# Fitting a nanobody to a bacterial GIY-YIG domain

A surface that mixes oily and charged side chains sets a binder two tasks: to cover the nonpolar groups, and to give the polar ones partners in place of the water they lose. The target here, a bacterial GIY-YIG domain-containing protein, presents such a mixture across a strand, nearby helices and their connecting loops.

Target sequence: MNNTMIEYNEGSHIYYVYIITNKYRSTYYIGITNNLSIRLQQHKENIEKGIKTFASKYNIEFLVYYEKFTWVQLAIAREKELKGWRREKKLDLIKSFNDNFEFLNNRFVKDNAIPPVSE

Starting nanobody: QVQLQESGGGLVQAGESLRLSCAASGGTISDYNMGWFRQAPGKEREFVASIFAIGDGPYAMDFVKGRFTISRDNSKNTLYLQMNSLKPEDTAVYYCAAQLNGWSIDSPDLADYWGQGTQVTVSS

All complexes here are models, and their binding outcomes are predicted rather than measured. Residues are numbered sequentially along each chain, not by an antibody scheme.

At the start, the binder's CDR2 loop lies mainly against the helical region around target R78 and E81, while its CDR3 loop follows the strand and loop from target Y66 to W71. Each round makes substitutions in the baseline, the best binder so far.

## CDR2 and the helical face

Round 1. Should the binder carry G55V, its predicted affinity falls steeply. Binder G55 only grazes target R78, E81 and W85, and with valine the model finds no reliable binding position. Glycine fits tight spaces and allows unusual backbone angles, either of which may matter here.

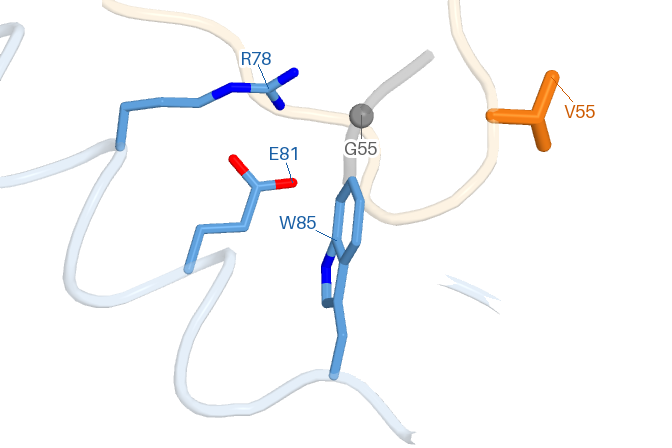
G55V on the earlier pose, with the old side chain in gray, the new one in orange, and target R78, E81 and W85 in blue. Throughout, dashed lines are the polar contacts of just the one model drawn; a bond that most other predictions lack is treated as absent in the text.

Round 2. F52A and I54F in CDR2, with D109E in CDR3, are predicted to bind far worse than the baseline. Binder F52 rests against target F69 and R78, I54 meets target L93 and hydrogen-bonds through its backbone to R78, and binder D109 has no lasting contact. The variant cannot be placed with confidence. Removing one ring while adding another nearby may spoil the fit, though the effects cannot be separated.

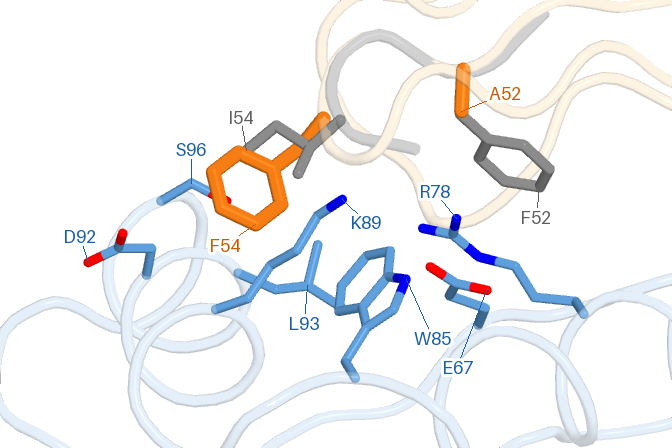
I54F and F52A on the earlier pose, with target residues including R78, W85 and L93.

Round 3. If F52Y, D56S and S104G are made, binding is expected to be severely compromised. Binder D56 forms a salt bridge with target K89 and a hydrogen bond with W85, while S104 in CDR3 pairs backbone to backbone with target K68. Serine cannot supply aspartate's charge, and tyrosine brings a hydroxyl into the packing around binder position 52. No dependable complex emerges to show which matters, and the starting design remains the baseline.

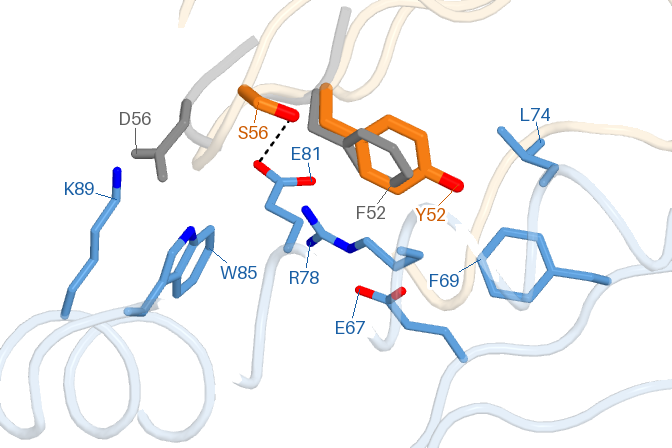
D56S and F52Y, with target residues including F69, R78, E81, W85 and K89.

## CDR3, the strand and the neighboring CDR2 contacts

Round 4. With L110F, the modeled binder holds the target more firmly. Leucine at this CDR3 position scarcely reaches target K68, whereas phenylalanine lies against K68, F69 and T70. The broader ring probably covers surface that leucine leaves open. Elsewhere, binder Y59 and S104 gain hydrogen bonds to the backbones of target R78 and K68, respectively. L110F joins the baseline.

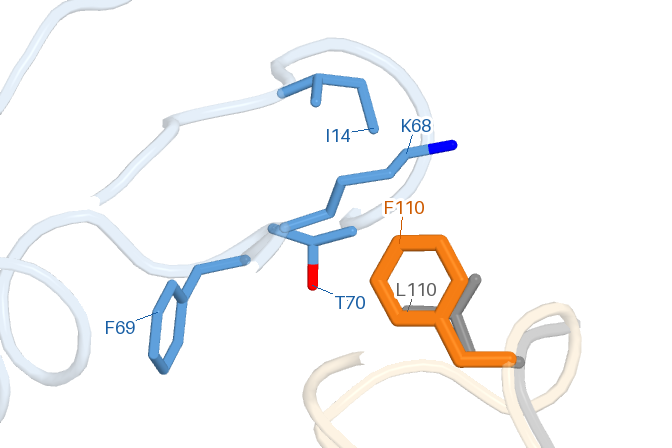
L110F beside target I14, K68, F69 and T70.

Round 5. Should the binder carry F52E, W103Q and S107T, its computed affinity drops sharply. In the baseline, binder F52 covers target F69 and R78, while CDR3 sets W103 against target Y66 and S107 against target T70. The variant has no trustworthy pose. Trading aromatic rings for polar groups plausibly costs packing, but no single substitution can be blamed.

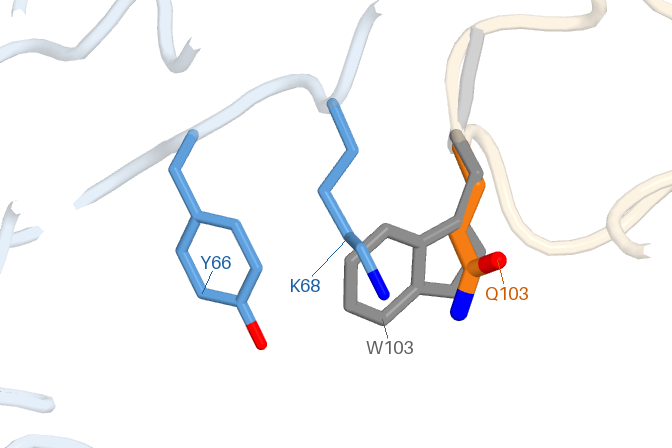
W103Q on the earlier pose, beside target Y66 and K68.

Round 6. Against the baseline, F52I, I54L and G102Y give far worse predicted binding. Binder I52 keeps target R78 but loses F69, and binder L54 keeps target R78 and L93 but loses W85. In CDR3, Y102 gains contact with target F97. The pose shifts, and the hydrogen bonds gained in round 4 disappear. Both CDR2 replacements are hydrophobic, so shape may count as well as oiliness, although the new tyrosine could also cause the shift.

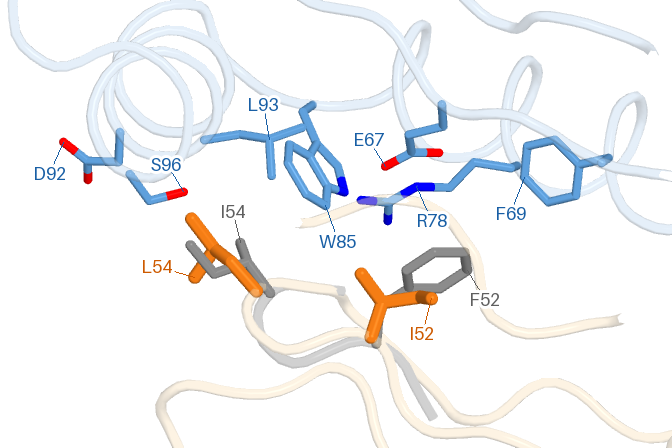
I54L and F52I, with target residues including F69, R78, W85 and L93.

Round 7. If G55R, G57V and S104T are made, predicted binding suffers greatly. Both CDR2 glycines sit lightly beside target E81, and binder S104 lies against target K68 and F69. The model cannot settle the variant on the target. Added bulk may crowd the interface or distort a loop, even though arginine could in principle pair with target E81.

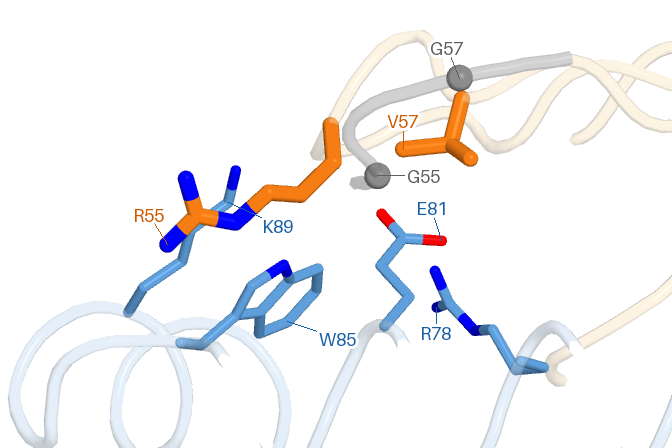
G55R and G57V on the earlier pose, near target R78, E81, W85 and K89.

Round 8. With N101I, W103Y and S104G, all in CDR3, the binder is predicted to grip the target more firmly. Binder N101 only brushes target F97, whereas I101 settles against target S96. Binder Y103 and G104 merely skim target K68, giving up their predecessors' packing on the strand and the serine's hydrogen bond. Binder S107 also leaves target T70, but binder I105 gains target F69, and binder Y59 bonds to the backbone of target A77. The loop may be exchanging some contacts for a better overall fit. All three substitutions enter the baseline, their separate contributions unknown.

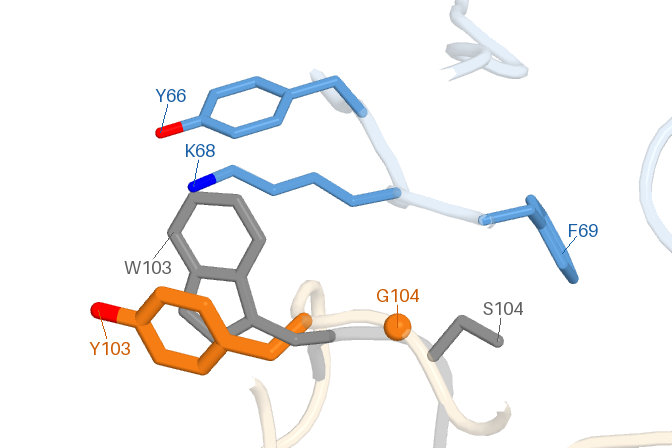
W103Y and S104G beside target Y66, K68 and F69.

Round 9. Should the binder carry F110L, its expected affinity falls a long way. Binder F110 now spans target I14, K68, F69 and T70, of which leucine retains only K68. Binder Y103 picks up target F97, but binder I105 loses target F69, and binder Y59 loses its bonds to the target backbone. This reversal supports round 4: the ring appears to help seat both loops, and it stays.

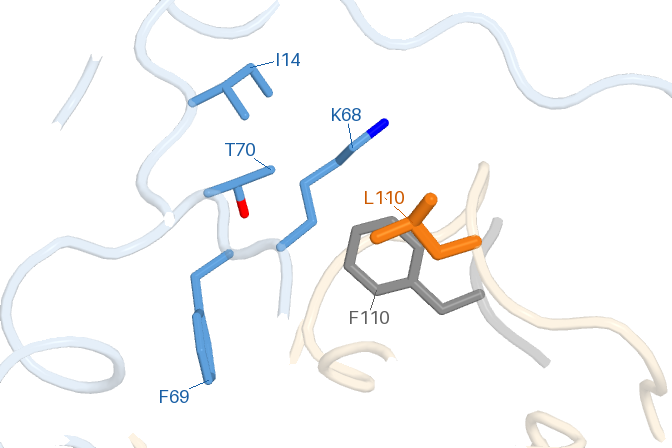
F110L beside target I14, K68, F69 and T70.

## The CDR2 turn and its flanks

Round 10. G55W is predicted to bind far worse than the baseline. Binder G55 lies just within reach of target R78, E81, W85 and K89, and tryptophan leaves no convincing pose. As with valine, the likely lesson is that sparse contact at a glycine need not mean spare room.

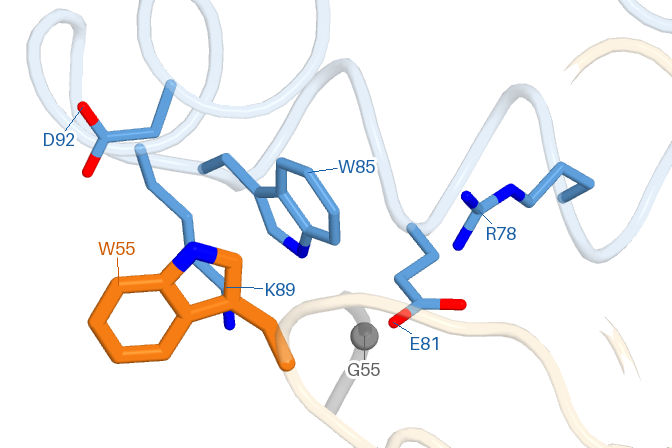
G55W among target R78, E81, W85, K89 and D92.

Round 11. If I54E, G55V and D56M are made, modeled binding is badly weakened. Binder E54 loses the isoleucine's hold on target R78, W85 and L93, as might be expected of a charge replacing nonpolar packing. Binder V55 now meets target S96, and binder M56 abandons target E81, W85 and K89 for E67, R78 and L93. Contacts around target W71 and L74 also rearrange. The new packing apparently cannot repay the loss of the original network.

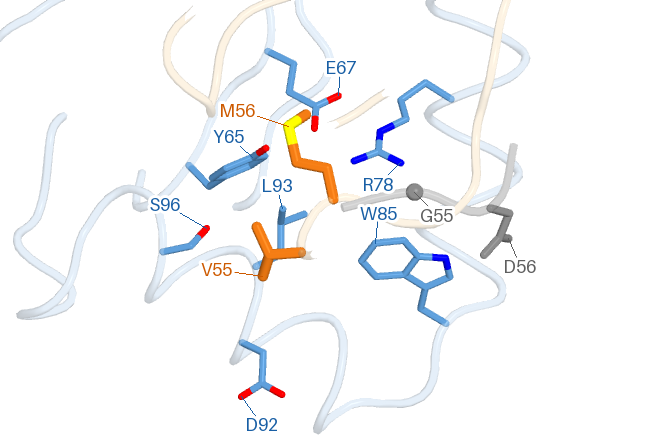
D56M and G55V, with the old binder laid onto the new pose, near target E67, R78, L93 and S96.

Round 12. With G57K, the modeled binder holds the target about as firmly as before. Glycine grazes target E81, and lysine only grazes A77 and E81, forming no salt bridge. This position seems to have room for a flexible side chain, but a nearby opposite charge does not guarantee a gain. The baseline keeps G57.

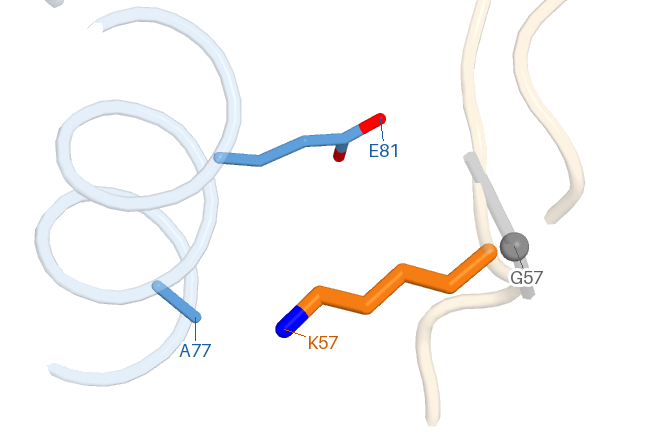
G57K near target A77 and E81.

Round 13. Should the binder carry F52A, Y59G and G102M, its predicted affinity plunges. In the baseline, binder F52 contacts target E67, F69 and R78, while Y59, also in CDR2, lies along target L74, A77 and R78. Neither small replacement keeps a steady contact, binder M102 touches the strand only faintly, as glycine does, and the binder docks differently. The two rings may together fix the orientation of CDR2.

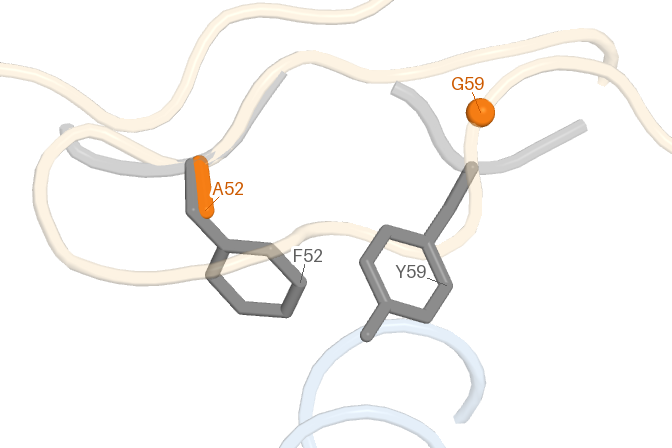
Y59G and F52A, with the old binder laid onto the new pose and no target residue near enough to draw.

Round 14. D56S alone gives far worse computed binding than the baseline. Serine hydrogen-bonds to target E81 and removes the close approach of two negative charges. However, it forfeits the salt bridge to target K89 and both the packing and the hydrogen bond with W85. Binder Y59 also loses contacts with the helix. Aspartate's partners thus seem to outweigh its unfavorable neighbor.

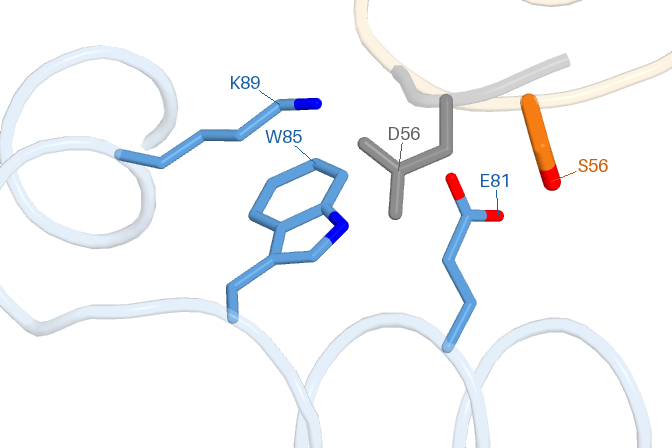
D56S beside target E81, W85 and K89.

Round 15. If Y59V is made, binding is predicted to weaken. The tyrosine lies against target L74, A77 and R78 and hydrogen-bonds to E81 and the helix backbone, whereas valine hardly reaches L74. A short nonpolar branch presumably replaces neither the ring's surface nor its polar contacts.

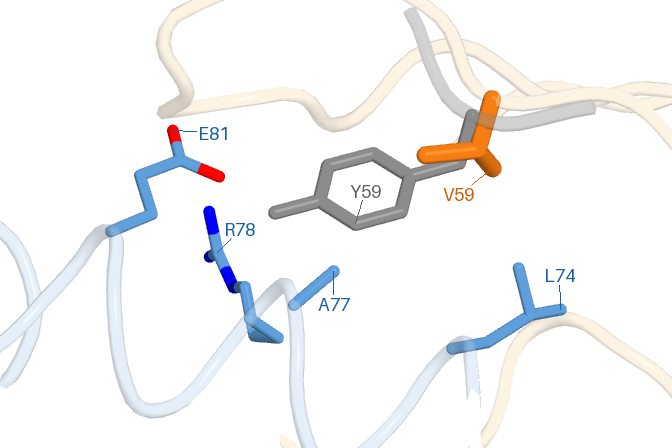
Y59V beside target L74, A77, R78 and E81.

Round 16. With G55E, G57R and G102F, the modeled binder holds the target much less firmly. All three glycines make only glancing contacts in the baseline. In the variant's different pose, binder R57 forms a salt bridge with target E81, but binder E55 puts a negative charge beside that same residue, and binder F102 finds no steady partner. Repulsion may contribute, although losing G55 accompanies a poor prediction whatever the replacement's charge.

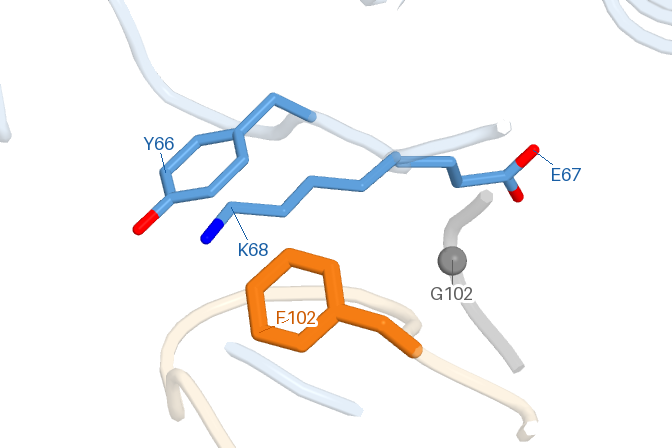
G102F, with the old binder laid onto the new pose, near target Y66, E67 and K68.

## The whole interface

The best design is the baseline from round 8, carrying N101I, W103Y, S104G and L110F. It is predicted to bind far better than the start, and its interface is modeled with confidence.

Final sequence: QVQLQESGGGLVQAGESLRLSCAASGGTISDYNMGWFRQAPGKEREFVASIFAIGDGPYAMDFVKGRFTISRDNSKNTLYLQMNSLKPEDTAVYYCAAQLIGYGIDSPDFADYWGQGTQVTVSS

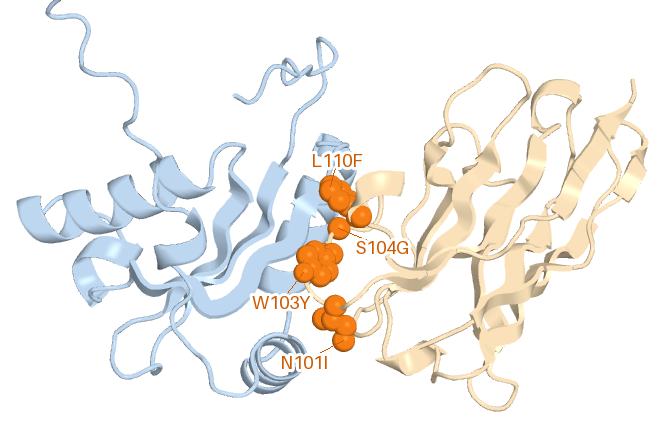
The final complex, with the target in pale blue, the binder in pale orange and the side chains changed from the start as orange spheres.

The predictions favor a binder with phenylalanine at 110 to cover target I14 and K68 to T70, aspartate at 56 to engage target W85 and K89, tyrosine at 59 along the helix, and glycine at 55. Single substitutions support each choice.

They also favor keeping the binder's aromatic F52 and aliphatic I54, and adopting I101, Y103 and G104 as a set, though this evidence comes only from combinations. Binder D106 hydrogen-bonds to target T70 and W71, binder I105 meets target F69, and framework F47 and M61 cover target L74 and W71, but their preferences are untested.

Binder position 57 tolerates lysine without predicted benefit. The changes to avoid, according to the models, are adding bulk at 55, removing the charge at 56, and replacing the rings at 59, 110 and probably 52 with smaller side chains.